# Substitutions in a minibinder against an IclR-type HTH domain

The site on this target, an HTH iclR-type domain-containing protein from a Chloroflexota bacterium, posed a problem of mixed chemistry. Arginines, which need polar partners, lay beside aromatic and aliphatic side chains and exposed backbone. A binder had to accommodate all of them on one face.

Target sequence: MPLKYAEQVLGALGPGERRSASEISAELGLPLRPVYRTLTALYSQRLVNRDVSRGRRPALWWRPDVR

Starting binder, 94 residues: QSAAAAEDADAEMIVNLSENTARLLADPTVSSGEFRRQLRVLRRGVRRFKRRFRRRLRAGELSSEAIKDNLEDIVMMRRQIRRVRRRIRRLEAQ

Computed backbone of the complex, before any changes:
């Protein structure tokens, strides 16, 4: 199945930005659950990176550097 | 509690369960006992989520798109259960 929100979610991650799923959801005006599913799918496709949650800090997501 | 607040609580639960599971799987020092505790948490979360989903479905509160989203969440949580079970088997076979 195609990822319905993939382009929007990628667009919410500008160069050098690390954002939580909640921050991306708020910026796009999209529900948190489909944003989180989209991020997880993009991660499995190596289109985003993830730093897993720590303590009260949520997981952070970012686009890989292009060289 | 309003429908919007209940949806936010489900979203928070699903995301928290998923992030906690990813954190444990990424940490090589986590014991099989800790994974067994997380497995119980995941199974309880899936049961609770499915109960709420069925209640809303009976009440006619879900669009066909929302039904699809809830089913995809269940698939995601079941995958996490499988990953944790595989890790437990690997750790206890040592």
């Amino acid at each position: 199945m195609p990822l319905k929100y993939a382009e929007q979610v990628l667009g919410a991650l500008g160069p050098g930005e690390r954002r939580s799923a909640s921050e991306i959801s708020a910026e796009l005006g999209l529900p948190l659950r489909p944003v989180y599913r989209t991020l997880t799918a993009l991660y499995s496709q190596r289109l985003v990176n993830r730093d897993v949650s720590r303590g009260r800090r949520p997981a952070l997501w970012w686009r890989p550097d292009v060289r | 509690q309003s429908a919007a607040a209940a949806e936010d609580a489900d979203a928070e639960m699903i995301v928290n369960l998923s992030e906690n599971t990813a954190r444990l799987l990424a940490d090589p020092t986590v014991s099989s006992g800790e994974f067994r505790r997380q497995l119980r948490v995941l199974r309880r979360g899936v049961r609770r989520f499915k109960r709420r989903f069925r209640r809303r479905l009976r009440a006619g509160e879900l669009s066909s798109e929302a039904i699809k989203d809830n089913l995809e969440d269940i698939v995601m949580m079941r995958r996490q259960i499988r990953r944790v079970r595989r890790r437990i088997r690997r750790l206890e076979a040592q």

All structures and outcomes were computed, so every statement about binding is a prediction resting on how a modelled interface scored.

The starting binder laid helix 1 along target L32, R33 and Y36, while acidic residues on helix 3 faced target R33 and R37. It served as the first working design, meaning the best so far, from which each mutant was made and against which it was judged. Substitutions always refer to the binder.

1. The first mutant combined D10E, S18Q and E65K. On helix 1, D10 had grazed target R33 and S18 had rested on target Y36, while E65 on helix 3 had formed a salt bridge with target K4. Predicted binding was essentially unchanged, and the working design stayed. The mutant could not be placed reliably, so its contacts offered no explanation.

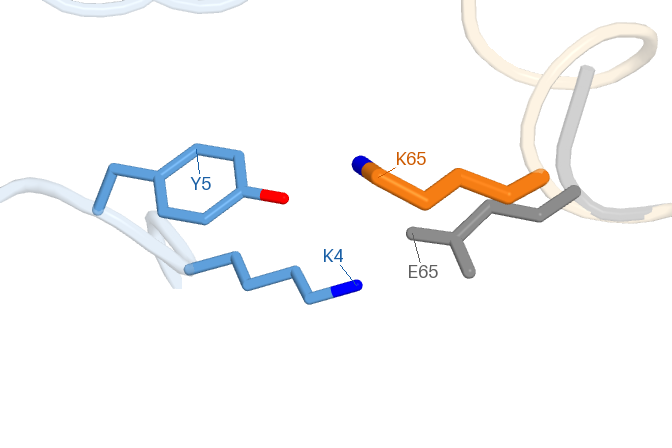
E65K near target K4 and Y5, with the old side chain gray, the new one orange and target residues blue. In every panel, a dashed line is a polar contact in that particular model; the discussion ignores those that don't recur across predictions.

2. A22G removed a helix 1 methyl group at the edge of target R50 and V52, and F49L replaced a helix 2 ring lying against target R33. The modelled interface deteriorated, and the pair was dropped. No dependable pose emerged. Glycine may have loosened the helix, or leucine may have covered the arginine less well.

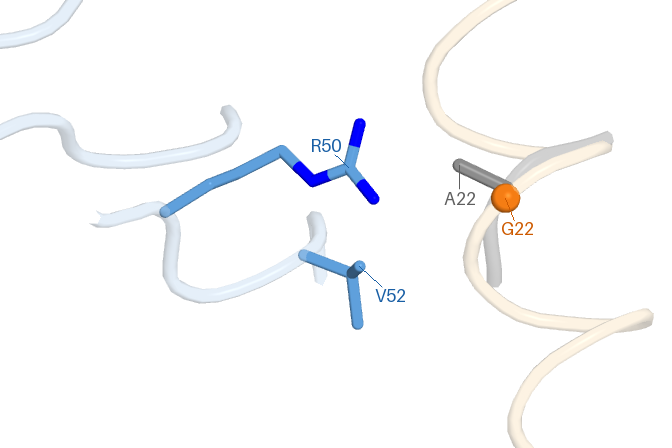
A22G beside target R50 and V52.

3. N20T, A22I and R23M clustered on helix 1. N20 had no lasting target contact, A22 brushed target R50 and V52, and R23 brushed target V52 and S53. The substitutions made little difference to predicted binding and were not kept. The binding mode was uncertain, leaving open whether they were individually neutral or offset one another.

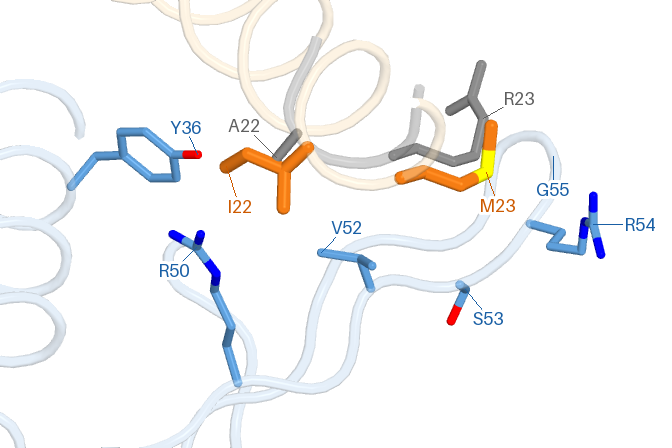
R23M and A22I near target Y36, R50 and V52 through G55.

4. S18P altered the helix 1 serine against target Y36, and D73P the helix 3 aspartate that bridged target R33 and R37. Together they were predicted to diminish binding and were discarded. There was no trustworthy pose, but proline lacks the amide hydrogen a helix needs, and position 73 had also lost its charge.

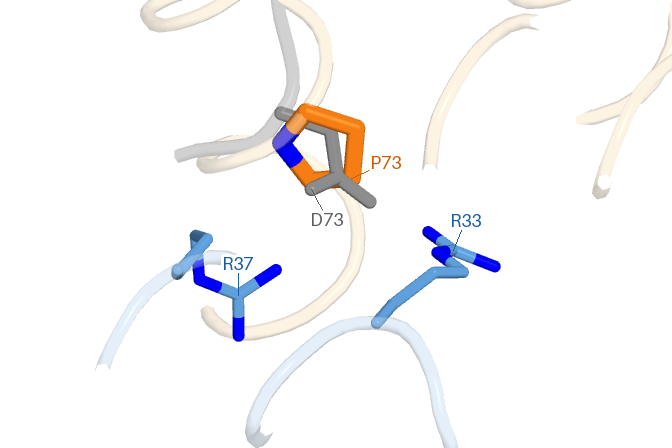
D73P opposite target R33 and R37.

5. E19Y was paired with D73N. E19, on helix 1, had lain against target Y36, S53 and A59 and hydrogen-bonded to the A59 backbone, while D73 had paired with both arginines. Predicted binding fell, so neither was retained. The geometry was unresolved, though removing two carboxylates plausibly weakened the attraction to a basic surface.

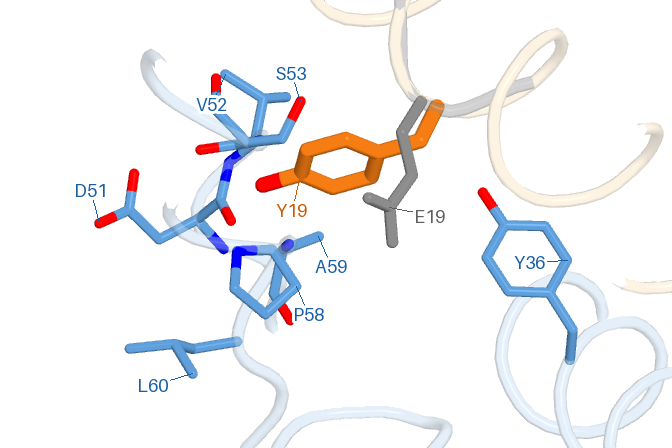
E19Y among target Y36, D51 through S53 and P58 through L60.

6. D10P changed a residue that only skimmed target R33, and E19L replaced the partner of the target A59 backbone. The modelled interface deteriorated, and the working design stood. No firm placement was found. Leucine's side chain cannot hydrogen-bond, but a proline in helix 1 could equally have been responsible.

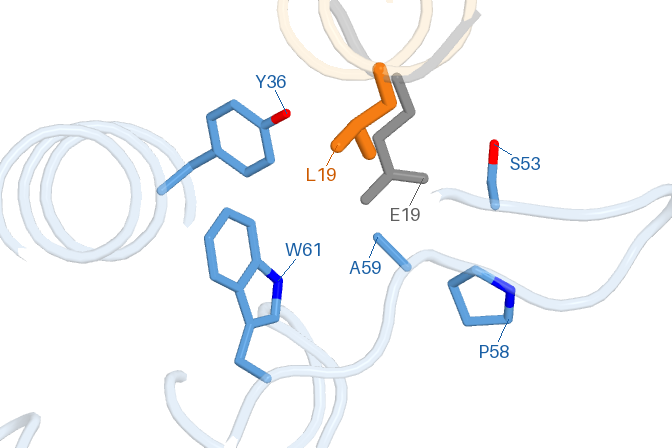
E19L near target Y36, S53, P58, A59 and W61.

7. A11V enlarged a helix 1 residue nestled against target L32 and R33, while E19Q swapped the carboxylate at target A59 for an amide. This mutant was predicted to bind less well and was set aside, with its pose in doubt. All three replacements of E19 had accompanied a decline, suggesting that glutamate mattered, although none was tested alone.

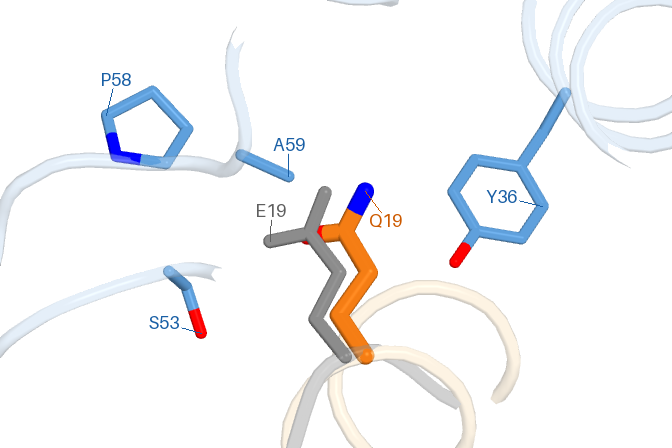
E19Q near target Y36, S53, P58 and A59.

8. R23S, on its own, shortened the helix 1 arginine that had made only glancing contact with target V52 and S53. It was predicted to boost binding greatly and became the working design. S23 sat against target V52 and hydrogen-bonded to its backbone. Binder A22 also settled onto V52, and binder M76 reached target T40. A small hydroxyl probably let the helix approach this loop closely, and shedding a positive charge may have helped.

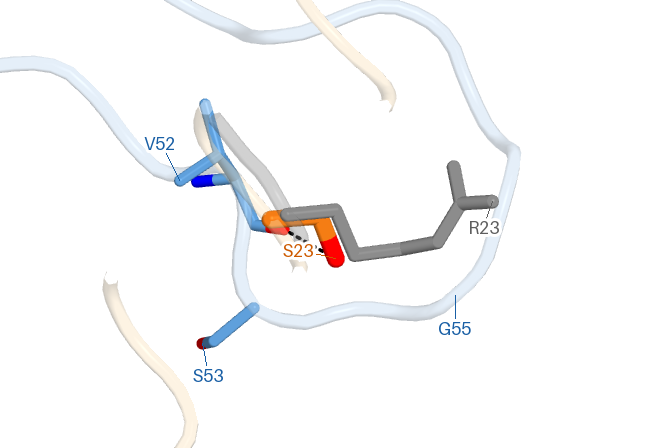
R23S beside target V52, S53 and G55.

9. S18E put an acid in place of the serine resting on target Y36. The modelled interface deteriorated sharply, and serine was kept. No credible pose remained. Since glutamine had been tolerated in mutant 1, albeit in another background, the cost may have come from burying a charge more than from length alone.

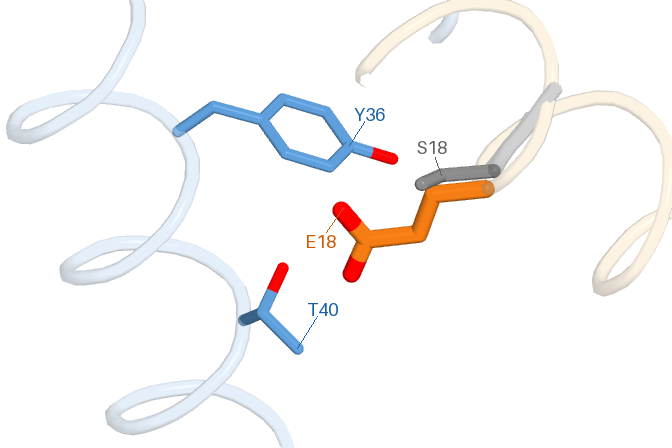
S18E near target Y36 and T40.

10. A11S, I14W and F49I surrounded target R33, which all three original residues had pressed against, with A11 also meeting target L32. The modelled interface improved, and all three were carried forward. S11 kept both contacts and added a hydrogen bond to R33, while W14 and I49 touched the target only lightly. Binder S18 gained a hydrogen bond to target Y36, and binder D73 lay closer against R33, though binder D69 lost its packing on target R37. The new hydrogen bonds may have helped, but no substitution could be credited alone.

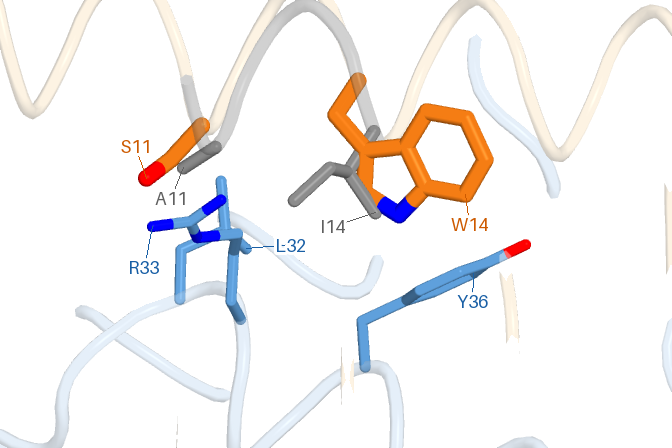
A11S and I14W near target L32, R33 and Y36.

11. I49F restored the ring where isoleucine had skimmed target R33, and K68D reversed a helix 3 charge that grazed target M1. Predicted binding held level, and the working design was unchanged. F49 lay against R33 again, but binder N70 lost its hydrogen bond to that arginine, and D68 found no lasting partner. The gains and losses may have cancelled.

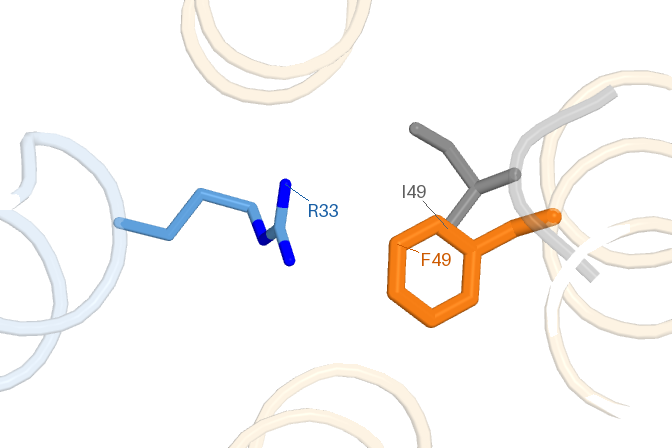
I49F beside target R33.

12. E12K reversed the charge of a helix 1 residue lying on target L32, and A22L enlarged the alanine in light contact with target R50 and V52. The pair was predicted to boost binding and joined the working design. L22 nestled against both R50 and V52, whereas K12 hardly reached L32. The benefit came despite losing the S11 hydrogen bond and contacts with target R54, and despite binder R83 nearing the like charge of R50. Leucine filling space was a plausible cause, though it was not isolated.

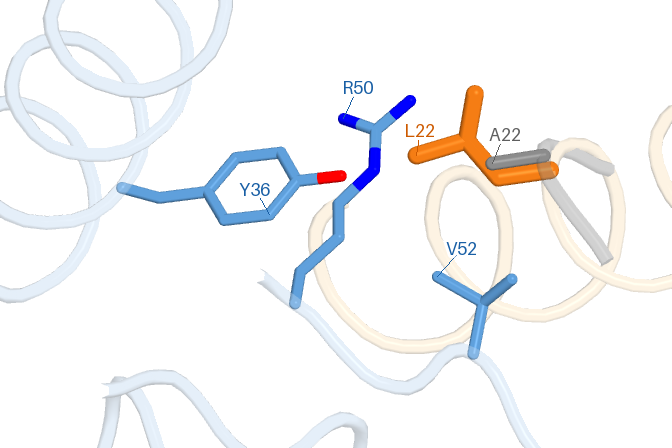
A22L near target Y36, R50 and V52.

13. V15A trimmed the helix 1 valine spanning target L32 and Y36, and N70D charged the helix 3 asparagine hydrogen-bonded to target R33. Predicted binding dropped steeply, and both were rejected. The complex had no settled pose. Lost nonpolar contact, or crowding of acids on helix 3, could have been the cause.

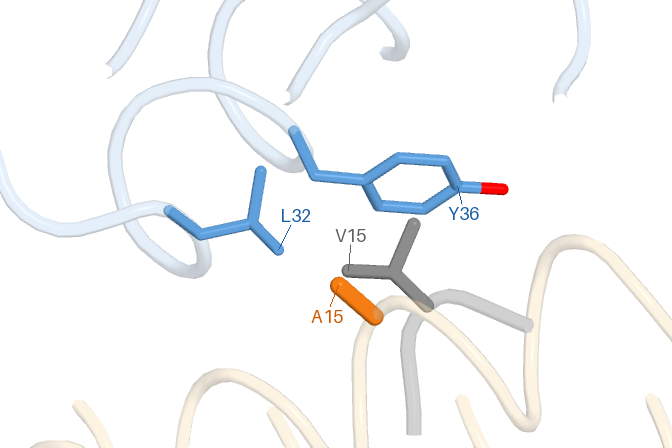
V15A opposite target L32 and Y36.

14. I49L exchanged the helix 2 isoleucine on the fringe of target R33 for its isomer. The modelled interface deteriorated, so isoleucine stayed. L49 touched R33 just as lightly, but the salt bridge from binder E7 to R33 disappeared. Side-chain shape here may have influenced how the arginine met its other partners.

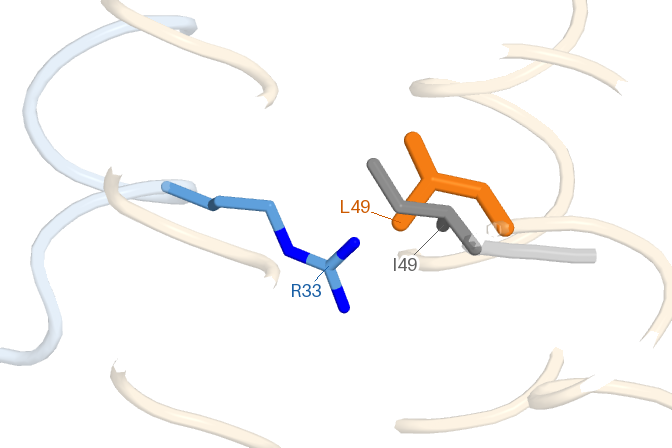
I49L beside target R33.

15. V30M, in a loop without stable target contact, came with E72D and D73L on helix 3. E72 had lain along target R37 in a salt bridge, and D73 had bridged target R33 and R37. The set was predicted to diminish binding severely and was abandoned. D72 kept its bridge but lost the packing, and L73 merely rested on R33. Binder D69 and N70 also lost hydrogen bonds. New contacts on helix 1 apparently could not compensate for the weakened network around the arginines.

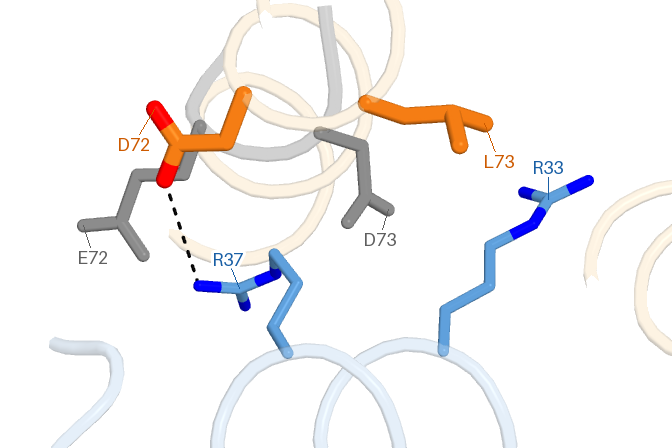
D73L and E72D facing target R33 and R37.

16. K12A, T29A and M76Y came together. K12 had brushed target L32, T29 lay in a loop with no persistent target contact, and M76 on helix 3 had stretched across target Y36, R37 and T40. The modelled interface deteriorated markedly, and none was kept. The alanines changed little locally, but Y76 only skimmed Y36 and T40, and binder D69 and E72 lost some hold on R37. The rigid ring probably fitted less well than flexible methionine.

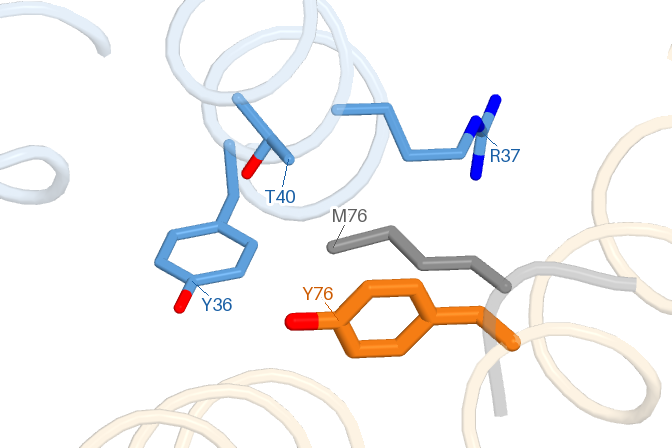
M76Y near target Y36, R37 and T40.

17. V30E changed the loop valine that lacked a regular partner, while E72R and D73H replaced the acids paired with target R37 and, for D73, R33. A large loss of binding was predicted, and the working design remained. No reliable pose was obtained, but removing both acids and facing arginine with arginine would be expected to hurt.

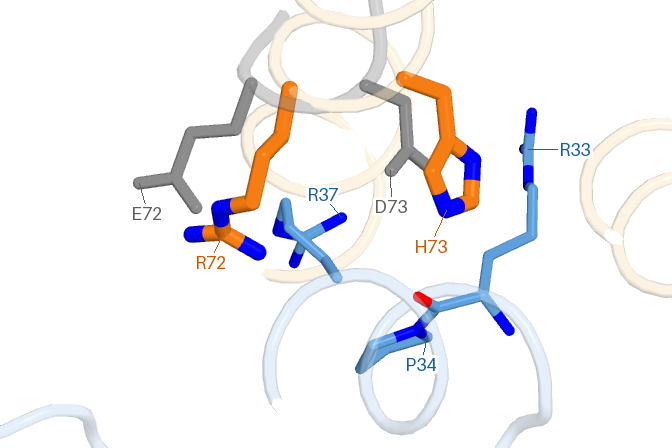
D73H and E72R near target R33, P34 and R37.

18. S11D altered the serine against target L32 and R33, and L22F the leucine against target R50 and V52. Predicted binding diminished greatly, and the pair was not adopted. D11 formed a salt bridge with R33, but binder E7 lost its own. F22 kept R50 and lost V52, while contacts with target R54 returned. The new acid may simply have displaced an existing partner, and the ring may have been too bulky.

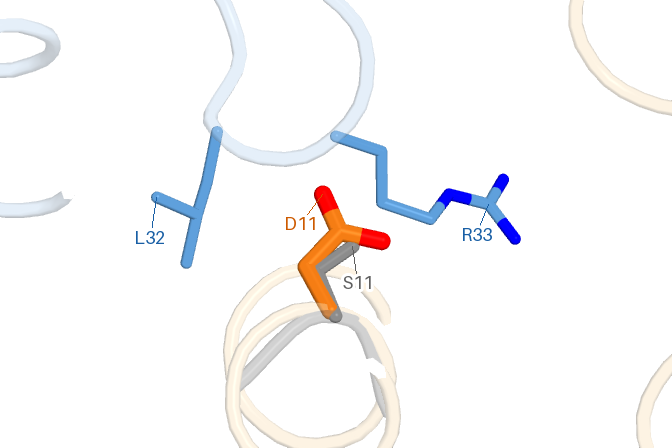
S11D beside target L32 and R33.

The best design overall was mutant 12, carrying A11S, E12K, I14W, A22L, R23S and F49I. Its interface was modelled with confidence, and it was predicted to bind far better than the start.

Final binder: QSAAAAEDADSKMWVNLSENTLSLLADPTVSSGEFRRQLRVLRRGVRRIKRRFRRRLRAGELSSEAIKDNLEDIVMMRRQIRRVRRRIRRLEAQ

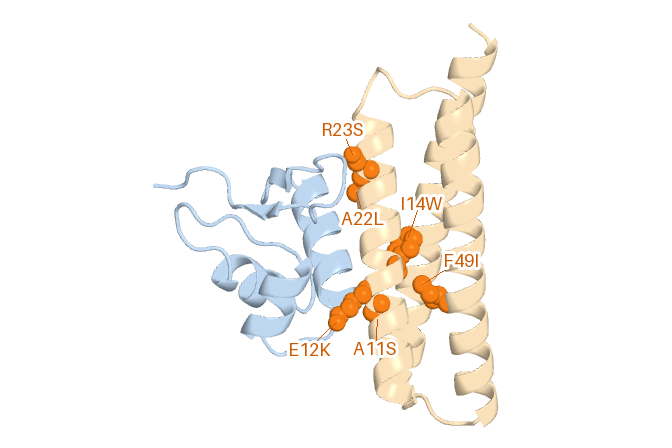
The final complex, with the target pale blue, the binder pale orange and side chains that differ from the start as orange spheres.

The predictions favored a binder that surrounded target R33 and R37 with acids at 7, 69, 72 and 73, supported by a neutral amide at 70. Around target L32 and Y36, they favored valine at 15, small uncharged residues at 11 and 18, and flexible methionine at 76. Toward the target's strand and loops, they favored glutamate at 19 for the A59 backbone, leucine at 22 for R50 and V52 and, most clearly, serine at 23 for the V52 backbone.

Single substitutions argued against glutamate at 18, arginine at 23 and leucine at 49. Combined substitutions argued, less specifically, against helical prolines, aromatic rings at 22 or 76, and loss of the acids at 19, 72 or 73. Extra acids at 11 or 70 also appeared only in poorer mutants, so the predictions favored well-placed negative charge over simply having more of it.